Recognition of a STAS domain surface by an antibody Fv

The surface covered by this antibody Fv was a largely helical face of a STAS domain-containing protein from Comamonadaceae. It combined a hydrophobic patch around a tyrosine with serines and an arginine on one flank and a run of acidic side chains on the other.

Target sequence: MPITLPLPARLTRDEVVTWVRSVQPQFQQAKEHAEPIQVDASALKQFDSSALAALLAVRREAQQQGVVFAGVVGMSATLRSLADVYGIDELLDEGREKPSAGR

Starting Fv: VH: QVQLVQSGAEVKKPGSSVKVSCKASGGSFSDFGLHWVRQAPGQGLEWMGGILVVAGLIDYNQRFKGRVTITADESTSTAYMELSSLRSEDTAVYYCARVGFDLDSPTLDEYWGQGTLVTVSS VL: DIVMTQTPLSLSVTPGQPASISCRSSQSLLTSNGRYRLHWYLQKPGQSPQLLIYFGSNRASGVPDRFSGSGSGTDFTLKISRVEAEDVGVYYCMQRSAGSSTFGQGTKLEIK

This is the structural model for those sequences.
């Protein structure tokens, strides 16, 4: 029953701020109803590393608001590769919390 | 084409701090991960921490117990590593490294700075 | 706190002969995306480290095809099919994960 945030088809450094701002009402809804937040990346086609920043911003915001982050679904093979490069793949997994140095 | 140039060697007294800089040229600074690695004389490599600048994500090696601070200034394309409460065992060469991924060819690229010798002695 | 153990710690090789270096991790390095977060580096005398192999088996740009990586789970191997004089230096395996990264102890390769 998570609230699902769909990524747009394009998410580069030009779109990240607008997208993150646009999903703030759903955070308020999730907080009010004690519902998890999940991101659906299946529509995403064009991106740069800023897409990871957007995903981590959602994760960070959920933690700050006391909302459960239910992870990211529908990531393309390329987006998953980028997460693996920076060693953050498990931060984006559904329902997972991992011990980390300072994060 | 991408180059990382680090600040010069330093001699420090125990208990003081050192701040090493790492300036990138020939590419965007914000789209890559940047890591700090040190090597004591005659020893192996030790990871100190890293930053994914675009995400503001900073990870530290907990073995340093909060003595390491990593920052970045995107306007000057410069990252910094500050190590406080220096001890003689902190004598080492300190490296910065830039990790990036080319989405089009999908390949991993890594570039290393030349290293900065920090000597801690009384 | 993943411990990376390399063997051997020192290796002396006749030019033109193969060399093999093992790396064992204390935990599986398999990611949720099916990759192994294991990388190999070479540090030539007097130089900064350089990436050789990433994700267990992918050669970095400019790395000769005489270098290959293999393995799975906790056991990984770097092979040099024919050692050349320019291959001298210290080889490190490294794992990268959220919250920590660790290097093996290093393997010094010398020419006989």
């Amino acid at each position: 029953m998570p609230i699902t945030l769909p990524l747009p088809a394009r998410l580069t450094r030009d779109e990240v701020v607008t997208w993150v701002r646009s999903v703030q009402p759903q955070f308020q809804q999730a907080k009010e109803h004690a519902e998890p937040i999940q991101v659906d990346a299946s529509a995403l086609k064009q991106f740069d590393s800023s897409a990871l920043a957007a995903l981590l911003a959602v994760r960070r915001e959920a933690q700050q608001q006391g909302v459960v982050f239910a992870g990211v679904v529908g990531m393309s093979a390329t987006l998953r590769s980028l997460a693996d490069v920076y060693g953050i793949d498990e931060l984006l997994d559904e329902g997972r919390e991992k011990p980390s140095a300072g994060r | 084409q991408v180059q990382l140039v680090q600040s010069g060697a330093e001699v420090k007294k125990p208990g003081s701090s050192v701040k090493v800089s790492c300036k990138a040229s020939g590419g965007s600074f914000s789209d890559f991960g940047l890591h700090w690695v040190r090597q004591a004389p005659g020893q192996g490599l030790e990871w100190m921490g890293g930053i994914l600048v675009v995400a503001g994500l900073i990870d530290y090696n907990q073995r340093f117990k909060g003595r390491v601070t990593i920052t970045a200034d995107e306007s000057t394309s410069t990252a910094y590593m500050e190590l406080s409460s220096l001890r003689s065992e902190d004598t080492a060469v300190y490296y910065c490294a830039r990790v990036g991924f080319d989405l089009d060819s999908p390949t991993l690229d890594e570039y290393w700075g030349q290293g900065t010798l920090v000597t801690v002695s009384s | 706190d993943i411990v990376m153990t390399q063997t051997p710690l020192s290796l002396s090789v006749t030019p033109g002969q193969p060399a093999s270096i093992s790396c064992r991790s204390s935990q599986s390095l398999l990611t949720s995306n099916g990759r192994y977060r294991l990388h190999w580096y070479l540090q030539k005398p007097g130089q900064s480290p350089q990436l050789l192999i990433y994700f267990g088996s992918n050669r970095a740009s400019g790395v000769p095809d005489r270098f290959s990586g293999s393995g799975s789970g906790t056991d990984f191997t770097l092979k040099i099919s024919r050692v050349e004089a320019e291959d001298v230096g210290v080889y490190y395996c490294m794992q990268r994960s959220a919250g920590s990264s660790t290097f093996g102890q290093g393997t010094k390769l010398e020419i006989k």

All structures and binding outcomes were computed from a model of the interface, not measured. The prefixes H: and L: mark the antibody's heavy and light chains, and unprefixed residues belong to the target. Numbering is sequential along each chain.

In the starting model, CDR-H3 lay against Phe47, Leu82 and Val85, while CDR-H1 and CDR-H2 reached Arg13, Ser49, Ala53 and Tyr86. CDR-L1 faced the acidic Asp84, Asp89, Glu90 and Asp93. Each step mutated the incumbent, the best design up to that point, and was judged against it.

1. H:Val54Ser replaced a CDR-H2 valine that rested against Ser49, Ser50 and Ala53. The mutation was predicted to be tolerated, but the starting design remained the incumbent. Serine made no lasting contact, while H:Leu57 met Leu56 and H:Val99 gained a backbone hydrogen bond to Tyr86, which may have offset the loss.

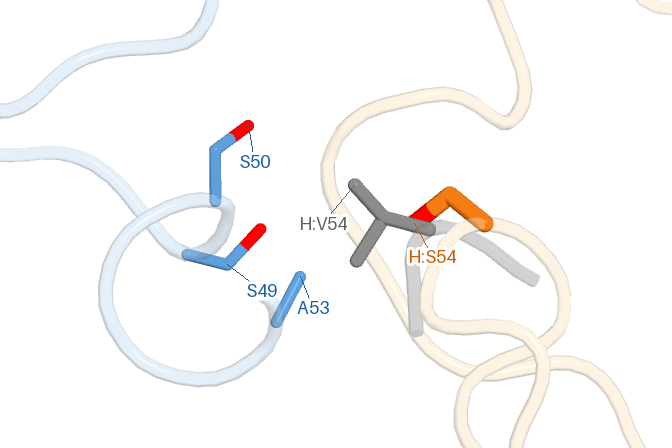
H:Val54Ser is shown with the old side chain in gray, the new one in orange, and target residues Ser49, Ser50 and Ala53 in blue. In every panel, a dashed line is a polar contact in that particular model; the description keeps to bonds found in a majority of the models.

2. H:Ile58Glu put a charge at a CDR-H2 position that had no stable contact with the target. The variant came out level in the prediction and was not kept. Glutamate found no partner either, which probably explains the indifference.

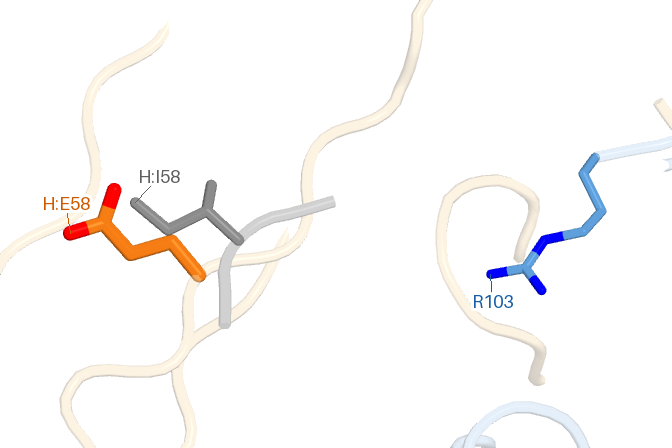
H:Ile58Glu is shown with target Arg103.

3. L:Gly99Leu added a side chain to a CDR-L3 glycine that did not engage the target. The prediction hardly moved, and the incumbent stayed. Leucine only grazed Tyr86 and Gly87, apparently burying too little surface to help, and neighbouring L:Ala98 lost its contact with Leu91.

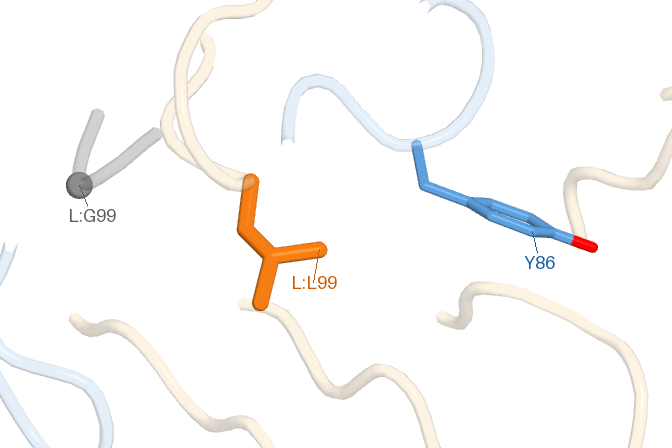
L:Gly99Leu is shown near Tyr86, with the old binder laid onto the new pose.

4. L:Phe55Lys exchanged the CDR-L2 ring that lay against Asp84 and Val85 for a flexible cation. It was predicted to be severely damaging and was discarded. The variant could not be placed reliably on the target, so its contacts were unknown. Although lysine might pair with an aspartate, a broad nonpolar cover for Val85 probably mattered more.

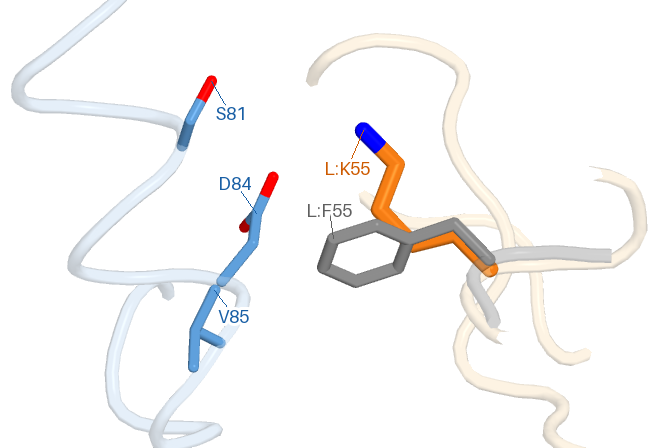
L:Phe55Lys is shown with Ser81, Asp84 and Val85, the variant being laid onto the earlier design's pose.

5. H:Ser28Ile altered a CDR-H1 serine with no persistent target contact. The variant came out far ahead in the prediction and became the incumbent. Isoleucine just brushed Arg13, and H:Asp31 now packed against Ser49. These small changes do not explain so large a gain, though the branched side chain may have steadied the loop.

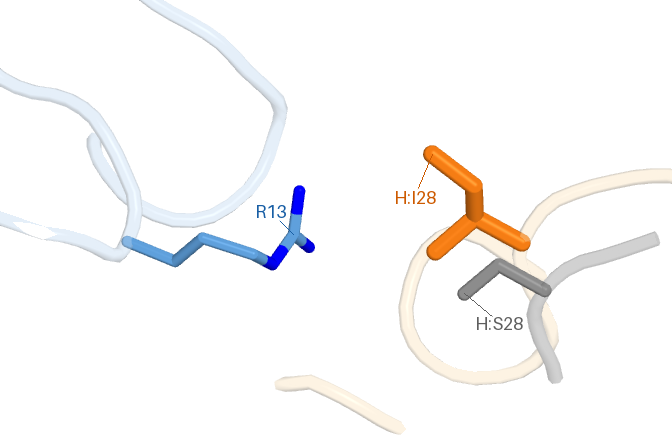
H:Ser28Ile is shown beside Arg13.

6. H:Leu52Thr shortened a CDR-H2 side chain that leaned on Tyr86. It came out behind in the prediction and was dropped. Threonine still reached Tyr86, but H:Ala55 parted from Ala53 and L:Ala98 from Leu91. A smaller, more polar residue presumably made a poorer partner for the aromatic ring.

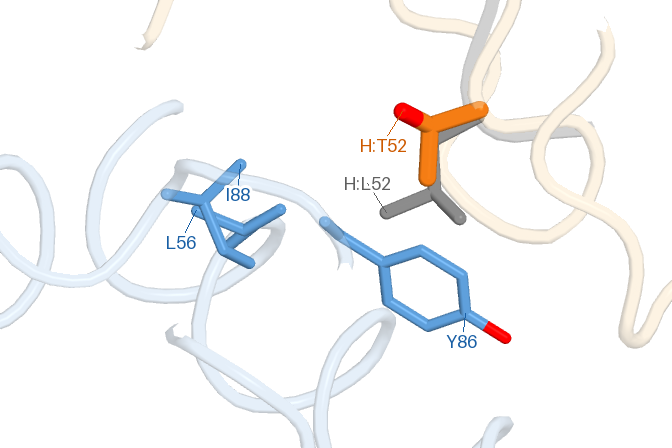
H:Leu52Thr is shown with Leu56, Tyr86 and Ile88.

7. H:Gly33Ser changed a CDR-H1 glycine that made only glancing contact with Tyr86. Predicted to be advantageous, the mutation joined H:Ile28 in the incumbent. Serine packed against Tyr86 with no new hydrogen bond to the target, suggesting that it helped by filling space beside the ring.

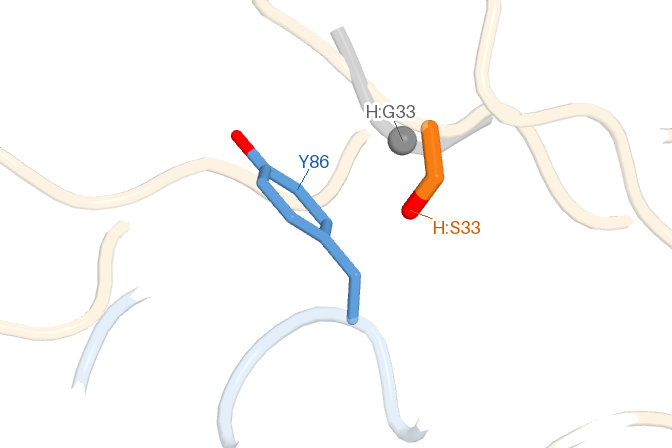
H:Gly33Ser is shown next to Tyr86.

8. H:Val99Phe enlarged a CDR-H3 residue at the fringe of Val85 and Tyr86. This was predicted to be damaging, so valine stayed. The ring found no stable target contact, and although H:Leu103 reached Asp48, L:Ala98 lost Leu91. The extra bulk may have disturbed the surrounding loops without adding interface of its own.

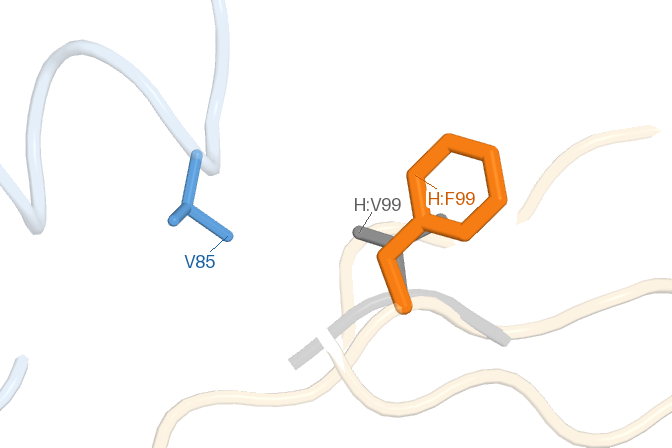
H:Val99Phe is shown with Val85.

9. L:Ala98Ile enlarged a CDR-L3 residue that touched Leu91 and shared a main-chain hydrogen bond with Gly87. The variant came out even in the prediction and was not adopted. Isoleucine preserved both interactions and added none, consistent with a bond that asks little of the side chain.

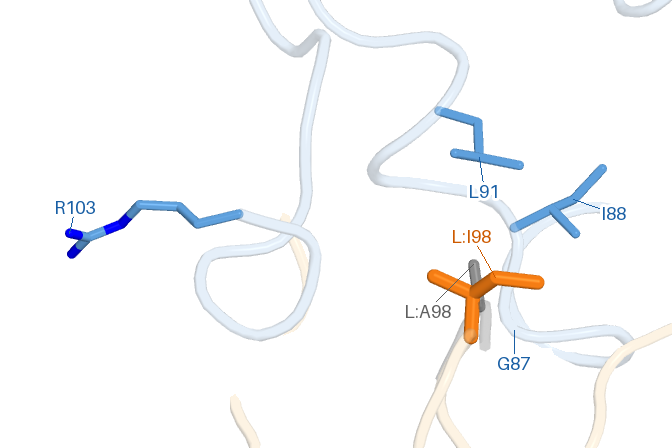
L:Ala98Ile is shown with Gly87, Ile88, Leu91 and Arg103.

10. H:Asp104Ser and L:Asn33Gly were made together. The CDR-H3 aspartate had no regular partner, whereas the CDR-L1 asparagine lay against Arg80 and Asp84 and hydrogen-bonded to the latter. The pair was predicted to be tolerated, without displacing the incumbent. Serine remained unengaged and glycine kept only marginal contact. New hydrogen bonds from L:Thr31 to Asp84 and from L:Ser32 to Asp89 may have compensated.

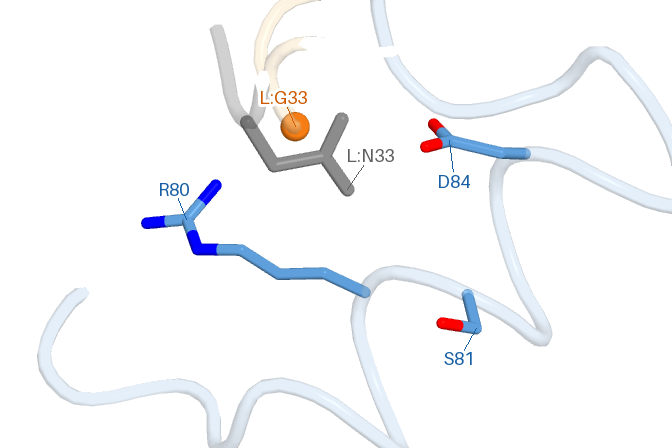
L:Asn33Gly is shown with Arg80, Ser81 and Asp84.

11. L:Arg96Met removed a CDR-L3 charge that skimmed Val85 and Gly87. The prediction was essentially unchanged, and arginine was retained. Methionine lightly touched Val85, L:Ala98 lost its hold on Gly87 and Leu91, and the salt bridge from L:Arg37 to Glu90 disappeared. Those contacts therefore seemed dispensable in this setting.

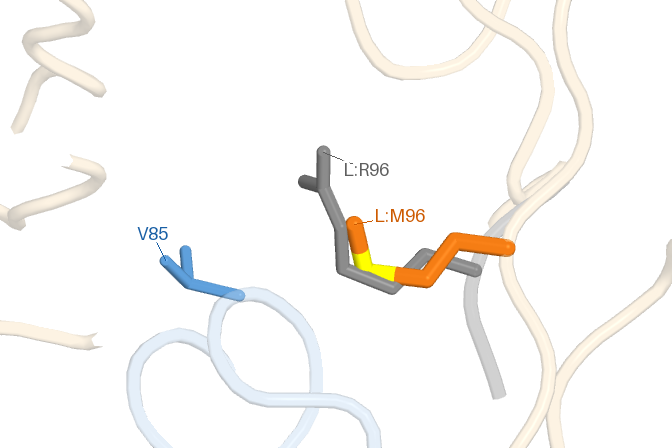
L:Arg96Met is shown near Val85.

12. H:Leu52Phe put an aromatic ring in place of the CDR-H2 leucine adjoining Tyr86. It came out neither ahead nor behind in the prediction, and leucine stayed. Phenylalanine reached the target's Ser49, Leu52 and Leu56 as well as Tyr86. However, H:Asp31 now sat near the like-charged Asp48 and bonded differently to Ser49, perhaps cancelling the benefit of wider packing.

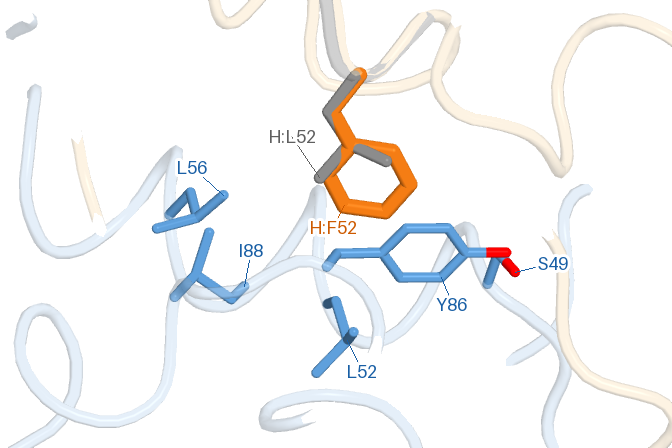
H:Leu52Phe is shown with target Ser49, Leu52, Leu56, Tyr86 and Ile88.

13. H:Ser33Leu and L:Ala98Phe enlarged two residues at once: the CDR-H1 serine against Tyr86, and the CDR-L3 alanine that met Gly87 and Leu91. The combination came out ahead in the prediction and became the incumbent. Both positions kept their partners, while L:Thr31 and L:Ser32 gained hydrogen bonds to Asp84 and Asp89, respectively. Fuller nonpolar coverage of Tyr86 or Leu91 was a plausible cause, but neither mutation was tested alone.

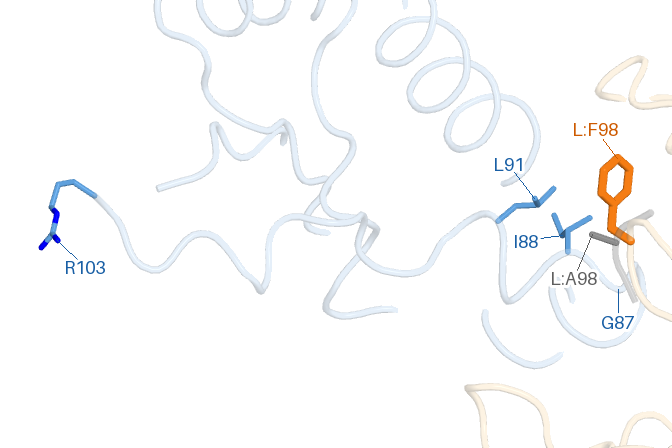
L:Ala98Phe is shown with Gly87, Ile88, Leu91 and Arg103.

14. L:Ser97Asn lengthened a CDR-L3 residue in slight contact with Gly87. It was predicted to be tolerated but was not carried forward. Asparagine also approached Asp89, Glu90 and Lys98, apparently too loosely for its amide to form a useful bond.

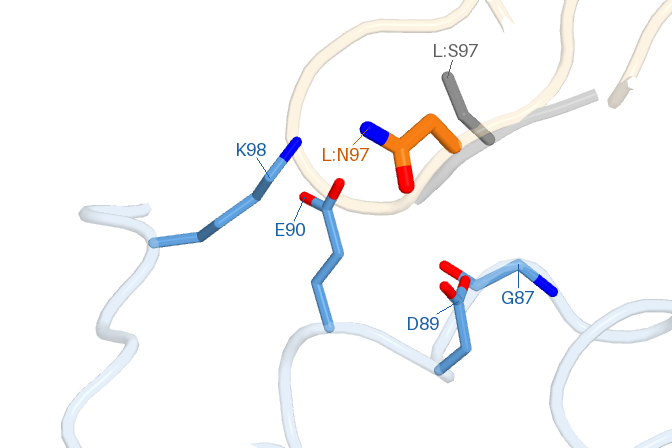
L:Ser97Asn is shown with Gly87, Asp89, Glu90 and Lys98.

15. H:Ala55Met was combined with L:Thr31Arg. The CDR-H2 alanine touched Ala53, and the CDR-L1 threonine sat against Asp84 and Asp89, hydrogen-bonding to Asp84. The variant came out far behind in the prediction and was rejected. Methionine spread over the target's Leu52, Ala53 and Leu56, and arginine left Asp84 to form salt bridges with Asp89 and Glu90. Meanwhile, H:Ser30 lost a hydrogen bond to Arg13, L:Ser32 its backbone bond to Asp89, and L:Asn33 its packing against Arg80. Either long side chain may have pushed the loops out of register, at a cost the new contacts could not repay.

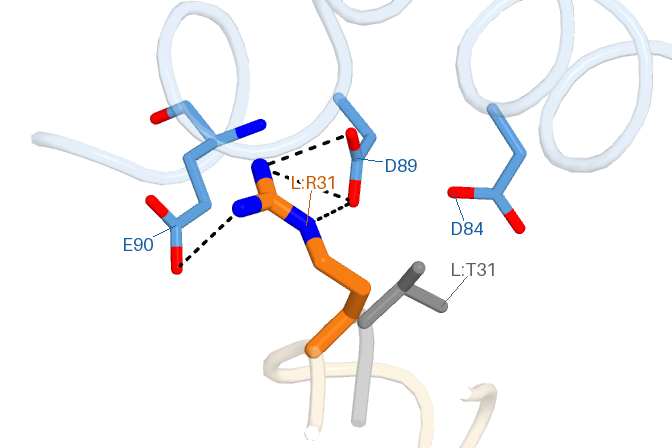
L:Thr31Arg is shown with Asp84, Asp89 and Glu90.

16. H:Ser30Arg was paired with L:Asn33Gly, replacing a CDR-H1 serine hydrogen-bonded to Arg13 and the asparagine bonded to Asp84 and the Arg80 backbone. The pair came out level in the prediction, leaving the incumbent in place. Glycine scarcely reached its former partners. The new arginine bonded to Ser50 and lay against Arg13 despite their like charges, while H:Asp31 lost its salt bridge to Arg13. Gains and losses may have balanced.

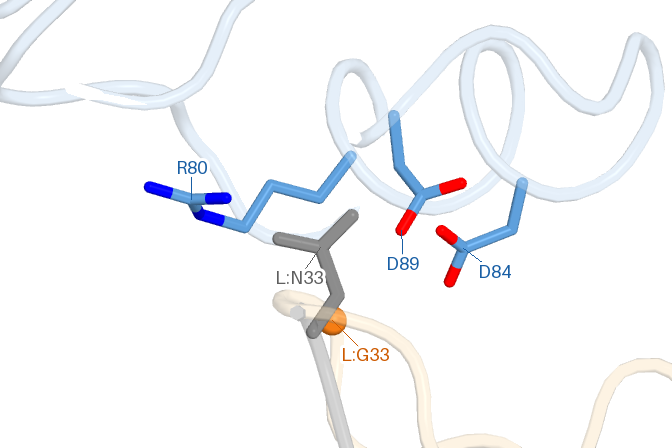
L:Asn33Gly is shown with Arg80, Asp84 and Asp89.

17. H:Leu52Phe again replaced the leucine against Tyr86, now in an incumbent carrying H:Leu33 and L:Phe98. It was predicted to be strongly damaging and was not kept. The ring met the same target residues as in step 12, so its contacts did not explain the difference. Since H:Leu33 also leaned on Tyr86, two bulky neighbours may have competed for space that had sufficed with serine.

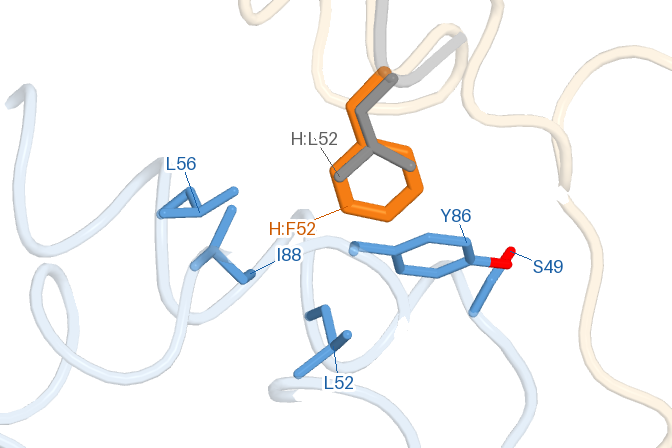
H:Leu52Phe is shown among target Ser49, Leu52, Leu56, Tyr86 and Ile88.

18. L:Asn33Gly alone removed the CDR-L1 side chain that packed against and hydrogen-bonded to Arg80 and Asp84. The loss was predicted to be tolerated, and the incumbent stood. Glycine only grazed both residues. The asparagine's bonds probably contributed little on balance, as is common when water can supply equivalent ones.

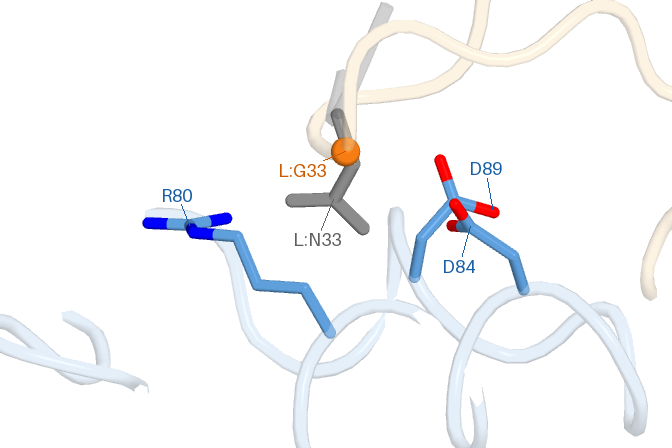
L:Asn33Gly is shown beside Arg80, Asp84 and Asp89.

The best design overall was the incumbent from step 13, which carried H:Ser28Ile, H:Gly33Leu (by way of serine) and L:Ala98Phe. It came out far ahead of the starting Fv in the prediction, with a confidently modelled interface.

Final Fv: VH: QVQLVQSGAEVKKPGSSVKVSCKASGGIFSDFLLHWVRQAPGQGLEWMGGILVVAGLIDYNQRFKGRVTITADESTSTAYMELSSLRSEDTAVYYCARVGFDLDSPTLDEYWGQGTLVTVSS VL: DIVMTQTPLSLSVTPGQPASISCRSSQSLLTSNGRYRLHWYLQKPGQSPQLLIYFGSNRASGVPDRFSGSGSGTDFTLKISRVEAEDVGVYYCMQRSFGSSTFGQGTKLEIK

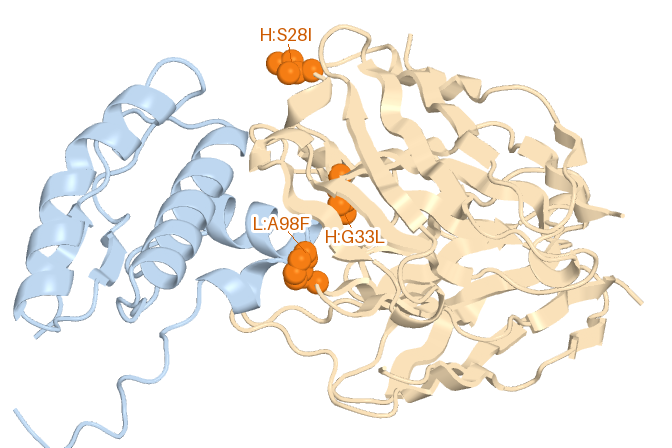
The whole final complex is shown with the target in pale blue, the binder in pale orange, and the side chains that differ from the start as orange spheres.

For this target, the predictions favored a nonpolar cover over Leu82, Val85 and Tyr86. H:Leu33 and H:Leu52 met Tyr86, and L:Phe55 met Val85, supported by the untested H:Phe101, H:Leu103 and H:Leu108. Position H:33 preferred serine to glycine, and leucine there did better still in company with L:Phe98 against Leu91. Isoleucine at H:28 gave the largest predicted gain despite little direct contact.

Around this core, the favored design kept polar partners: H:Asp31 for Arg13, and L:Thr31, L:Ser32, L:Arg35 and L:Arg37 for the acidic flank. The side chains of L:Asn33 and H:Val54 appeared replaceable. The predictions argued against lysine at L:55, threonine at H:52, phenylalanine at H:99, and methionine at H:55 combined with arginine at L:31. They also disfavored phenylalanine at H:52 once H:Leu33 and L:Phe98 were present, so a mutation tolerated in one background needed testing again in the next.